# Fitting a nanobody to ribosomal protein uL14

How do you hold a surface where oily and charged side chains sit side by side? That is the problem at this site on large ribosomal subunit protein uL14. Its strands expose leucine, valine and phenylalanine, while the loops around them carry lysine and aspartate. A binder must cover the first group without depriving the second of water or polar partners.

Our target: MKAINAKVTRALVQGSTLATCDNSGAKLIKIISIKKLKTTKKRMPAAGIGDLFLASVKKGKPEMRKQVVFAVLVRQRKEYRRPDGTRVKFEDNAAVILKDDKGNPKGTLLKGPVAKEAAARWPGVSKIASIII

Our starting nanobody: QVQLQESGGGLVQAGGSLRLSCVASGRSISGDPMVWFRQAPGKERKFVAAIMGSRIMYAESVKGRFTISRDNAKNTVHLQMNSLKPEDTAVYYCHSSDLYRNGAYWGKGTQVTVSS

Structure prediction before any mutation:
Amino acid sequence: MKAINAKVTRALVQGSTLATCDNSGAKLIKIISIKKLKTTKKRMPAAGIGDLFLASVKKGKPEMRKQVVFAVLVRQRKEYRRPDGTRVKFEDNAAVILKDDKGNPKGTLLKGPVAKEAAARWPGVSKIASIII
Amino acid sequence: QVQLQESGGGLVQAGGSLRLSCVASGRSISGDPMVWFRQAPGKERKFVAAIMGSRIMYAESVKGRFTISRDNAKNTVHLQMNSLKPEDTAVYYCHSSDLYRNGAYWGKGTQVTVSS
């Protein structure tokens, strides 16, 4: 069976701030750099569901602030289309902090749903997600 | 505690190359996000490159010219800088985040000057 990926509309740019949905100790993060740059003529890289990005911790536990972390976007406000014609949007943007290069979360719990596109791409996130939609 | 010491900076002509090193002491950094930043005079600190294990990111302005790498045996992160341009002139800082003990550490910086 052929895997069919959603066409995720990417809307979060460098400098955007968003909340985490995990219990990592970080509450608010700011995007520094985004991994996926597919359009060479467009100079504004953007992150969407399932994208890996680098961020600085702006709010959270004192020892977490000023840290630079890798994170994955698991919810986004910007609507996107799935291959079956379904259109999905979440009420917020939310990210999960990673602790290693294998994609394992630093936290142990996620609040709220995780987009299935993110869960499929990131098994470590899927493992601790309570609801995947 | 982690202490970070950068080296390898200097004066180089445009088109030249430099290799920066960031040696860590106090604990292993093999799993930590390691980041190079740079700061030009009068400017804010800007992201250059990051590595965490096998995952690597570059600022668009340096992609294709700079290579970040890690030598875990020597507890060192390198930044190979090729095709240097005058706009690469800055103090380069190494940064480490210790996600297990929740610490953030900076080196003292190393000056890179690229003459035209």
């Amino acid at each position: 069976m052929k895997a069919i990926n959603a066409k995720v509309t990417r809307a979060l740019v460098q400098g955007s701030t968003l909340a985490t949905c995990d219990n990592s100790g970080a509450k608010l993060i700011k995007i520094i750099s985004i991994k996926k740059l597919k359009t060479t003529k467009k100079r504004m890289p953007a992150a969407g569901i399932g994208d890996l990005f680098l961020a600085s911790v702006k709010k959270g536990k004192p020892e977490m602030r000023k840290q630079v972390v890798f994170a994955v976007l698991v919810r986004q406000r910007k609507e996107y289309r799935r291959p079956d014609g379904t259109r999905v949007k979440f009420e917020d943007n939310a990210a999960v902090i990673l602790k290693d290069d294998k994609g394992n979360p630093k936290g142990t719990l996620l609040k709220g749903p995780v987009a299935k596109e993110a869960a499929a791409r990131w098994p470590g996130v899927s493992k601790i997600a309570s609801i995947i939609i | 505690q982690v202490q970070l010491q950068e080296s390898g900076g200097g004066l180089v002509q445009a088109g030249g190359s430099l290799r920066l090193s960031c040696v860590a002491s106090g604990r292993s950094i093999s799993g930590d996000p390691m980041v190079w930043f740079r700061q030009a005079p009068g400017k804010e600190r800007k992201f250059v490159a990051a590595i965490m294990g096998s995952r690597i990111m570059y600022a668009e302005s340096v992609k294709g010219r700079f290579t970040i790498s890690r030598d875990n045996a020597k507890n060192t992160v390198h930044l190979q800088m090729n095709s240097l341009k005058p706009e690469d002139t800055a103090v380069y800082y190494c940064h480490s985040s210790d996600l297990y003990r929740n610490g953030a550490y900076w080196g003292k910086g190393t000056q890179v000057t690229v003459s035209s």

Numbering runs sequentially along each chain, without an antibody scheme. Every structure and binding outcome here is computed, not measured. Each design is compared with the parent sequence, meaning the best one so far, and all substitutions are in the nanobody.

## CDR2 and the target's Phe70

We begin with p.Ile51Val and p.Gly53Arg in CDR2. Ile51 grazes the target's Phe70, and Gly53 grazes its Asp101. This variant is one to drop, predicted to bind far worse. No reliable bound arrangement emerges, so we cannot trace contacts or apportion blame.

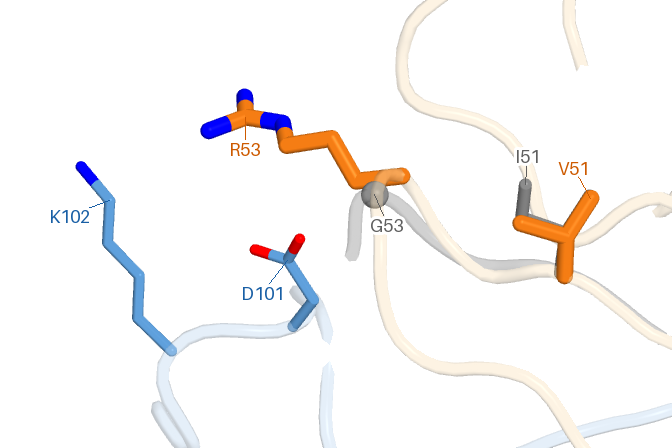
Here are p.Gly53Arg and p.Ile51Val with target Asp101 and Lys102, showing old side chains in gray, new ones in orange and target residues in blue. Throughout, dashed lines are the polar contacts of just the one model drawn; the text follows the consensus of the predictions, so the two can differ.

Next come p.Met52Lys and p.Gly103Leu. Met52 rests against the target's Phe70 and Asp100, while Gly103, in CDR3, skims its Glu63 and Gln67. The pair appears highly detrimental to predicted binding. The complex is too uncertain to read. A charge beside Phe70 could be costly, but so could added bulk at 103.

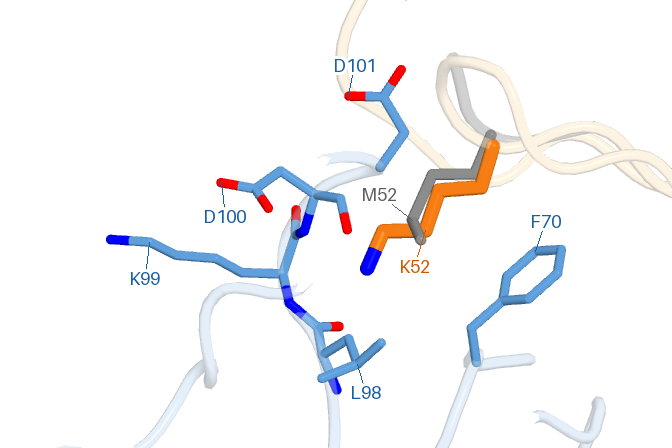
The p.Met52Lys variant is laid onto the earlier pose, with target Phe70, Lys99 and Asp100.

Now take p.Ile51Asn alone, replacing that light touch on the target's Phe70. What is modeled here appears to impair binding severely, leaving no dependable docking. So marginal a contact hardly explains this. Position 51 usually faces a nanobody's core, so a polar amide may unsettle CDR2 from within.

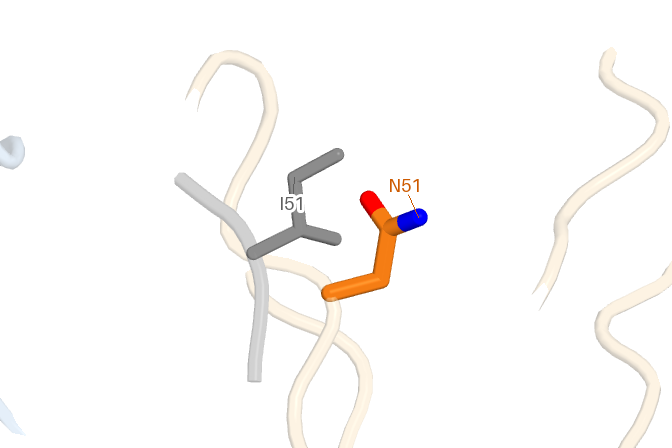
This is p.Ile51Asn, with no target residue near enough to draw.

## The loops around the target's strands

The next design combines p.Pro33Ile in CDR1 with p.Leu99His in CDR3. Pro33 meets the target's Phe70; Leu99 lies against its Lys99 and makes a backbone hydrogen bond to its Lys106. The prediction is no real gain, no real loss, and the parent sequence stays. Ile33 reaches target Val68 and Val69 as well as Phe70, while His99 keeps only Lys99. Nanobody Ala50 also leaves target Leu54, and nanobody Ser54 loses its bonds to Asp101. Gains and losses may cancel.

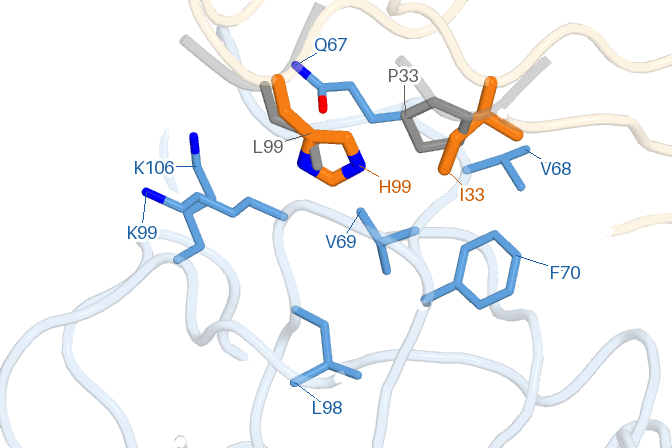
We see p.Pro33Ile and p.Leu99His with target Val68, Val69, Phe70, Lys99 and Lys106.

Consider p.Gly53Val, p.Tyr58Ile and p.Tyr100His. Gly53 and Tyr58 just brush the target's Asp101 and Ser33, respectively, and Tyr100 has no consistent partner. The trio appears detrimental to modeled binding. None of the new residues holds a lasting contact, the nanobody shifts, and its Pro33 leaves target Phe70. The harm may therefore be indirect.

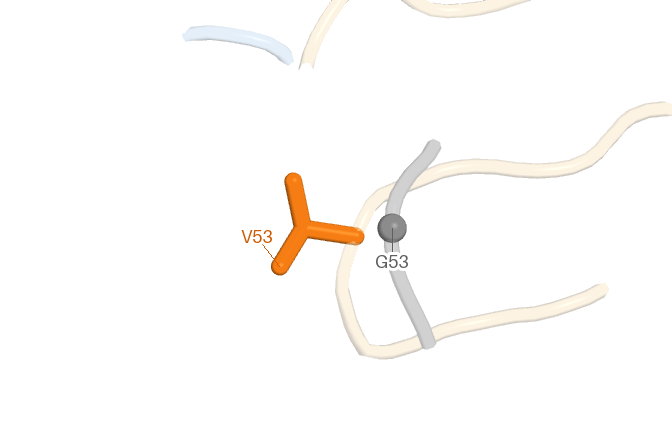
For p.Gly53Val, the old binder is laid onto the new pose, with no target residue in drawing range.

Now we pair p.Ile51Asp with p.Ile56Leu. Ile51 sits at the edge of the target's Phe70, and Ile56 hydrogen-bonds through its backbone to the target's Lys35. In the model, this appears to impair binding greatly. No credible complex results. A buried charge at 51 would fit the asparagine result, although Leu56 is not tested separately.

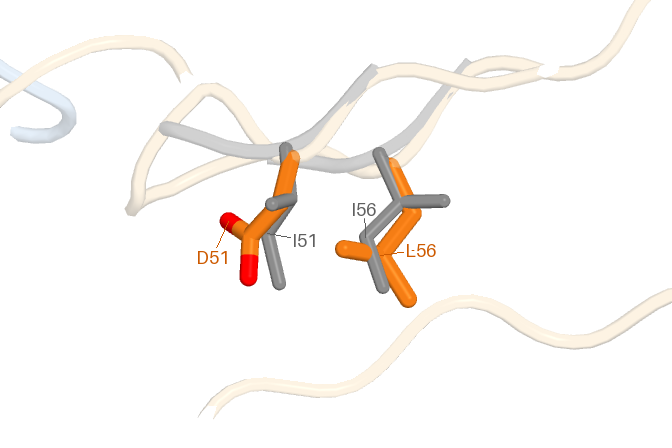
The variant with p.Ile56Leu and p.Ile51Asp is laid onto the earlier pose, with no target residue close enough to show.

Then come p.Met52Trp, p.Gly53Val and p.Asp98Gln. Met52 contacts the target's Phe70 and Asp100, while Gly53 and Asp98 lightly touch its Asp101 and Gln67, respectively. We drop this variant, which is expected to bind much worse. Its placement is unresolved. Enlarging two adjacent CDR2 residues may crowd the loop, but no substitution is isolated.

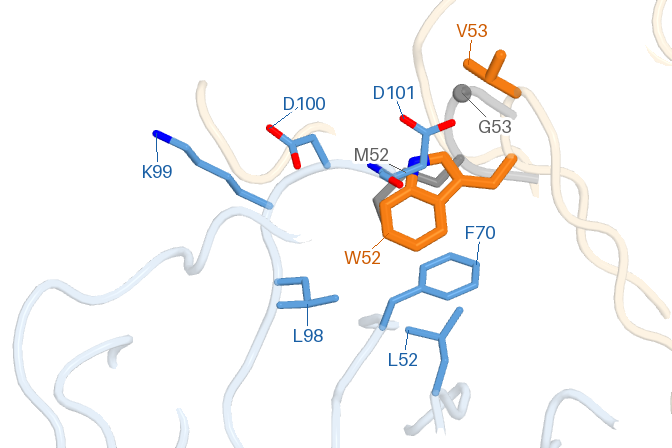
Shown are p.Met52Trp and p.Gly53Val with target Leu52, Phe70, Asp100 and Asp101.

With p.Ile56Thr, we change the residue whose backbone bonds to the target's Lys35. It appears beneficial to predicted binding, and this design becomes the parent sequence. Thr56 keeps the bond, and nanobody Gly103 gains a backbone hydrogen bond to target Gln67. Threonine retains isoleucine's branched shape while being more polar, which may suit a position beside a lysine-bearing loop.

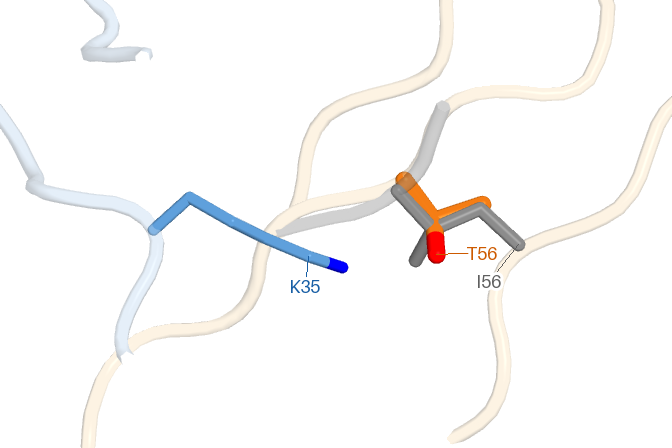
Here p.Ile56Thr is drawn with target Lys35.

## The target's Asp101 and Gln67

Next is p.Gly53Phe, at the glycine that skims the target's Asp101. Modeled alone, it appears to impair binding sharply. The ring does lie against target Asp100 and Asp101, but nanobody Ser54 loses a hydrogen bond to Asp101, and Ala50 loses contact with target Phe70. An oily ring is probably poor compensation beside two carboxylates, and the loop may need glycine's flexibility.

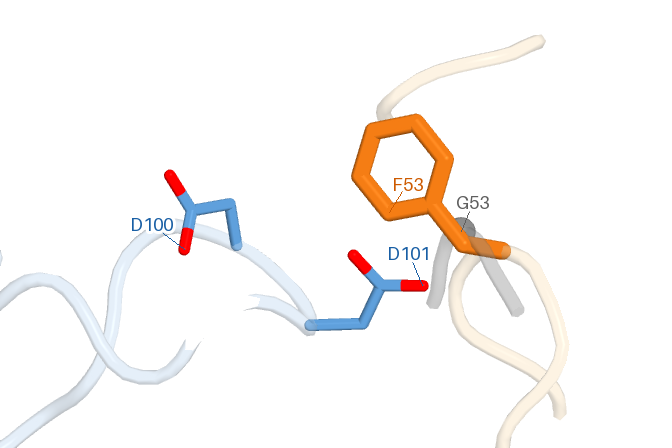
This view shows p.Gly53Phe with target Asp100 and Asp101.

Now p.Gly53Arg comes with p.Ala104Asp. Gly53 is again just touching the target's Asp101, while Ala104 rests on its Lys66 and Gln67. This is a variant to discard, with far weaker predicted binding. The nanobody docks differently: Asp104 forms a salt bridge with target Lys30, and Arg53 finds no stable partner. One ion pair apparently cannot repay the loss of the original fit.

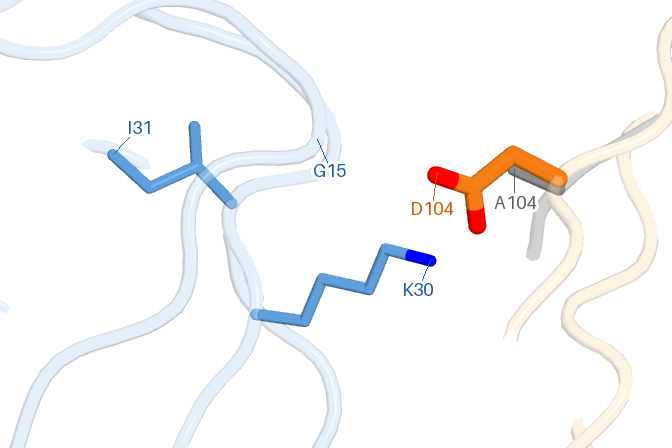
For p.Ala104Asp, the old binder is laid onto the new pose, with target Gly15, Lys30 and Ile31.

## The strand from Gln67 to Phe70

Take p.Pro33Leu, p.Asp98Ser and p.Leu99Met together. Pro33 touches the target's Phe70. The backbones of Asp98 and Leu99 bond to its Gln67 and Lys106, respectively, and Leu99 also meets its Lys99. The set appears beneficial to computed binding, and all three substitutions enter the parent sequence.

Leu33 spreads over target Leu54, Val68, Val69 and Phe70, Met99 adds Gln67 and Val69, and both backbone bonds survive. Nanobody Arg55 takes over from Met57 against target Leu52, while the Ala50 contact with Phe70 and the Gly103 bond disappear. Broader nonpolar coverage is a plausible explanation, but the credit belongs to the group.

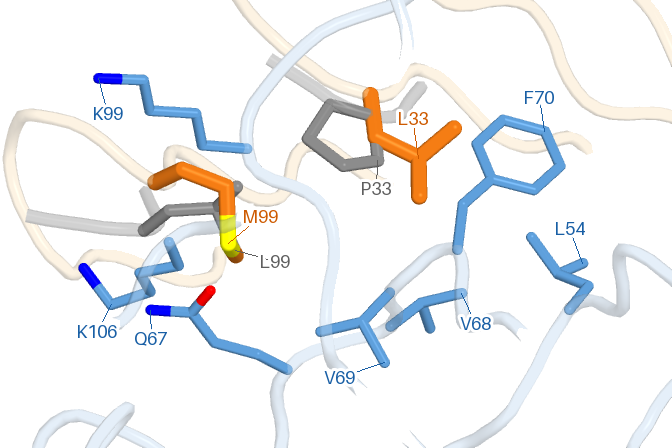
We see p.Pro33Leu and p.Leu99Met with target Leu54, Gln67, Val68, Val69, Phe70 and Lys106.

Then we have p.Leu33Arg and p.Asn102Asp. Leu33 covers that nonpolar patch, while Asn102 touches the target's Glu63 and hydrogen-bonds to its Lys106. The modeled pair appears to impair binding heavily. Arg33 bonds to target Gln67 and the Val68 backbone but leaves Leu54. Asp102 loses both of asparagine's partners, and nanobody Glu60 loses a salt bridge to target Lys36. Repulsion from Glu63, or arginine's charge over an oily surface, could contribute.

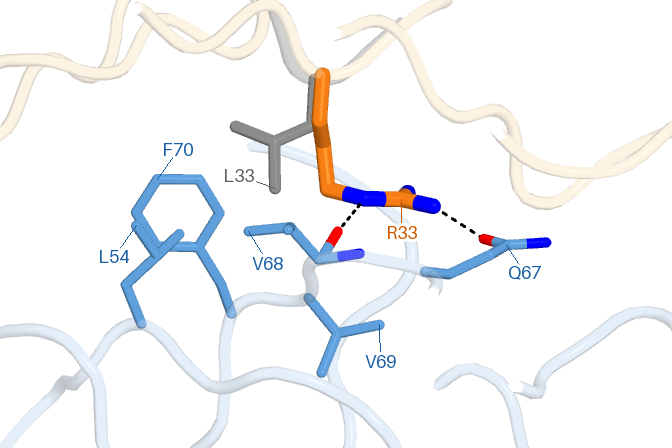
Here is p.Leu33Arg with target Leu54, Gln67, Val68, Val69 and Phe70.

What about p.Leu33Asn alone, replacing the leucine over target Leu54, Val68, Val69 and Phe70? This variant is predicted to bring neither gain nor loss, so we keep leucine. Asn33 still touches Phe70 and hydrogen-bonds to the Val68 backbone. That bond may offset the lost coverage, suggesting that position 33 need not be hydrophobic.

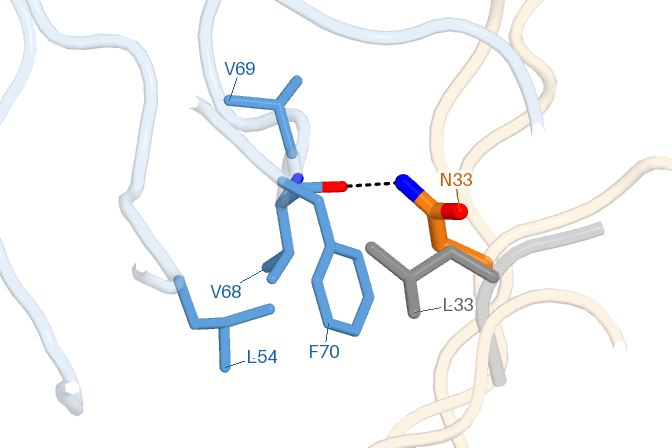
This is p.Leu33Asn with target Leu54, Val68, Val69 and Phe70.

## CDR2, CDR3 and the rim of the site

With p.Gly53Leu, we revisit the glycine grazing the target's Asp101. It appears detrimental to predicted binding. Leucine makes no closer contact, and although nanobody Met52 and Arg55 gain interactions with Asp101, Ala50 leaves target Leu54. As with phenylalanine, a side chain here may disturb how CDR2 sits.

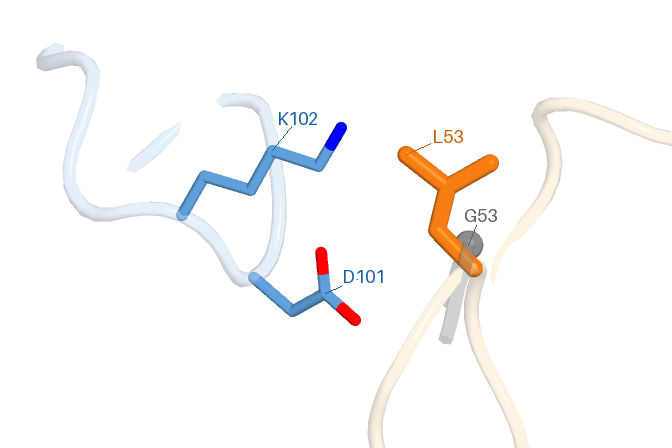
Here p.Gly53Leu appears with target Asp101 and Lys102.

Next are p.Ala50Leu, p.Gly53Gln and p.Tyr100Arg. Ala50 lies against the target's Leu54, Gly53 brushes its Asp101, and Tyr100 now rests on its Lys99. Modeled together, they appear to weaken binding drastically. No trustworthy arrangement remains to inspect. Crowding at 50, losing glycine, and placing arginine beside lysine are all possible causes.

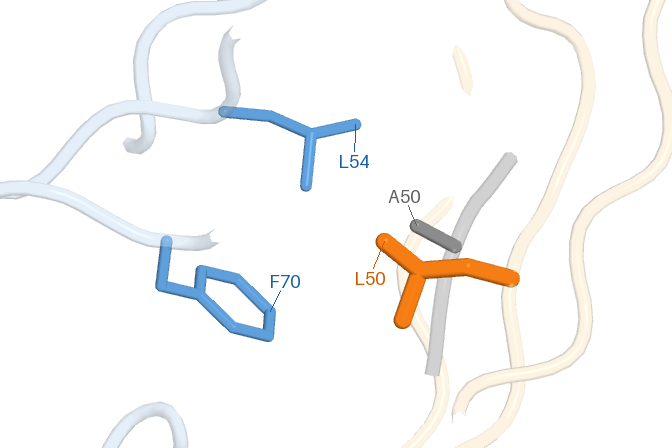
Shown is p.Ala50Leu with target Leu54 and Phe70.

Now consider p.Arg55Met and p.Gly103Ser. Arg55 lies against the target's Leu52 and Phe70 and bonds to its Asp101 backbone, while Gly103 skims its Gln67. This variant is a keeper, predicted to bind better, and becomes the parent sequence. Met55 touches the same residues without the hydrogen bond, and Ser103 remains peripheral. Nanobody Met57 regains target Leu52, and Met99 settles against target Lys106. An uncharged chain probably suits Leu52 and Phe70, though serine may also contribute.

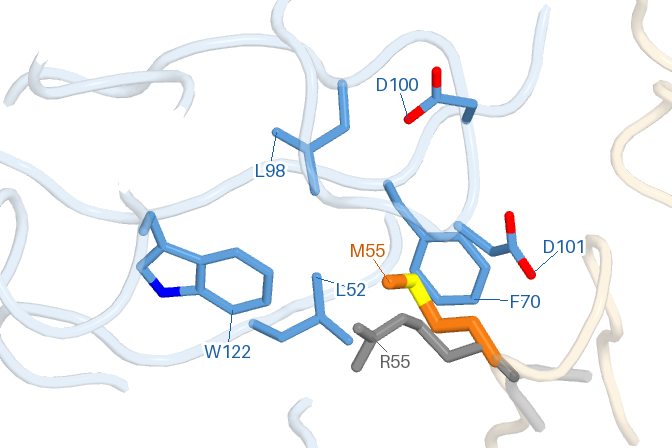
We see p.Arg55Met with target Leu52, Phe70, Asp101 and Trp122.

Another design joins p.Gly53Leu with p.Asn102His. Gly53 borders the target's Asp101; Asn102 meets its Glu63 and bonds to its Lys106. The combination appears strongly detrimental to computed binding. Leu53 presses against target Asp100 and Asp101, and His102 retains only Glu63. Nanobody Met99 also loses its bond to Lys106, and framework Phe37 leaves target Val68. Releasing Lys106 may compound the cost already seen for Leu53.

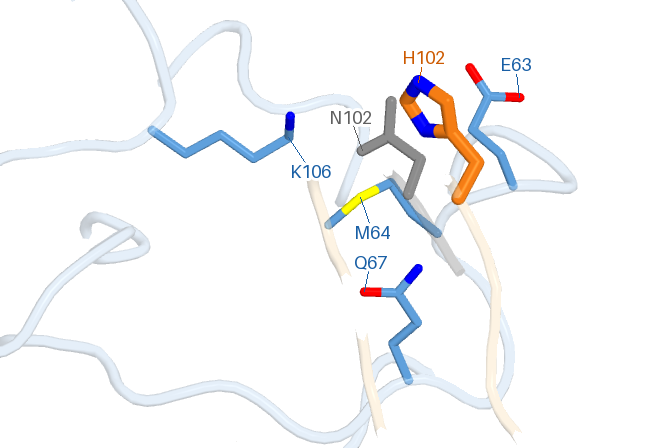
This view shows p.Asn102His with target Glu63, Met64, Gln67 and Lys106.

Now take p.Leu33Arg, p.Tyr58Trp and p.Ser98Asp. Leu33 covers the target's nonpolar patch, Tyr58 grazes its Ser33, and Ser98 bonds through its backbone to its Gln67. What is modeled appears to impair binding, so the parent sequence stands. Arg33 again trades Leu54 for hydrogen bonds, Trp58 gains a backbone bond to target Ser33, and Asp98 keeps the Gln67 bond. However, nanobody Asn102 releases target Lys106, and nanobody Lys63 approaches the like-charged target Lys36. Those changes may outweigh the new bonds.

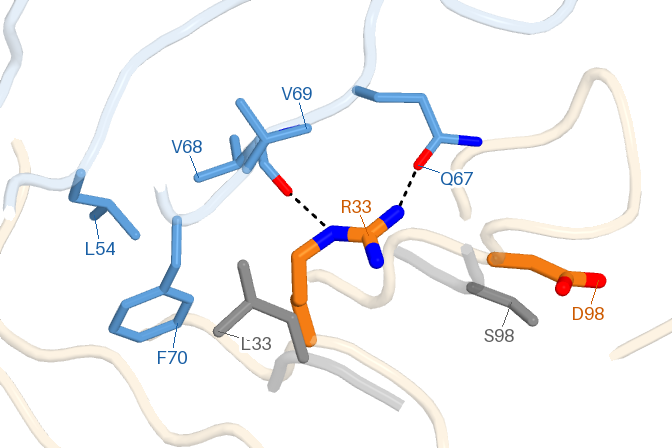
Here are p.Leu33Arg and p.Ser98Asp with target Leu54, Gln67, Val68, Val69 and Phe70.

## The interface as a whole

The best design carries p.Pro33Leu, p.Arg55Met, p.Ile56Thr, p.Asp98Ser, p.Leu99Met and p.Gly103Ser. It is predicted to bind far better than the starting nanobody, with a confidently modeled interface.

Its sequence: QVQLQESGGGLVQAGGSLRLSCVASGRSISGDLMVWFRQAPGKERKFVAAIMGSMTMYAESVKGRFTISRDNAKNTVHLQMNSLKPEDTAVYYCHSSSMYRNSAYWGKGTQVTVSS

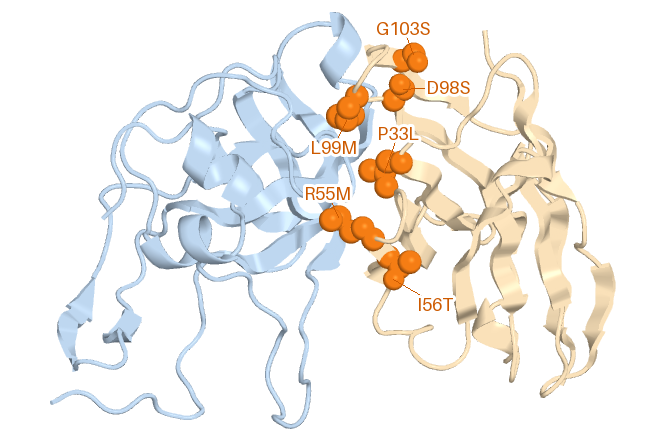
The whole final complex shows the target in pale blue, the binder in pale orange, and side chains that differ from the start as orange spheres.

So what does this target want? The predictions favor uncharged, mostly nonpolar cover for its Leu52, Leu54, Val68 and Phe70. The nanobody supplies this through Leu33, Val35, Phe37, Phe47, a small Ala50, and methionines at 52, 55 and 57. Asparagine serves about as well at 33.

Around that center, they favor neutral hydrogen-bonding partners: nanobody Ser54 for target Asp101, Thr56 for Lys35, Ser97 for Val68, Ser98 for Gln67, and Asn102 for Lys106. Several of these bonds use backbone atoms, so loop shape probably matters as much as side-chain chemistry. The flexible Met99 reaches from target Val69 to Lys106, adding another backbone bond.

Finally, the predictions favor keeping the nanobody's Gly53 and a hydrophobic Ile51, though both hardly touch the target. Avoid side chains at 53 and polar residues at 51. Be wary of arginine at 33 and of replacing Met52 or Asn102, remembering that those warnings come only from combined substitutions.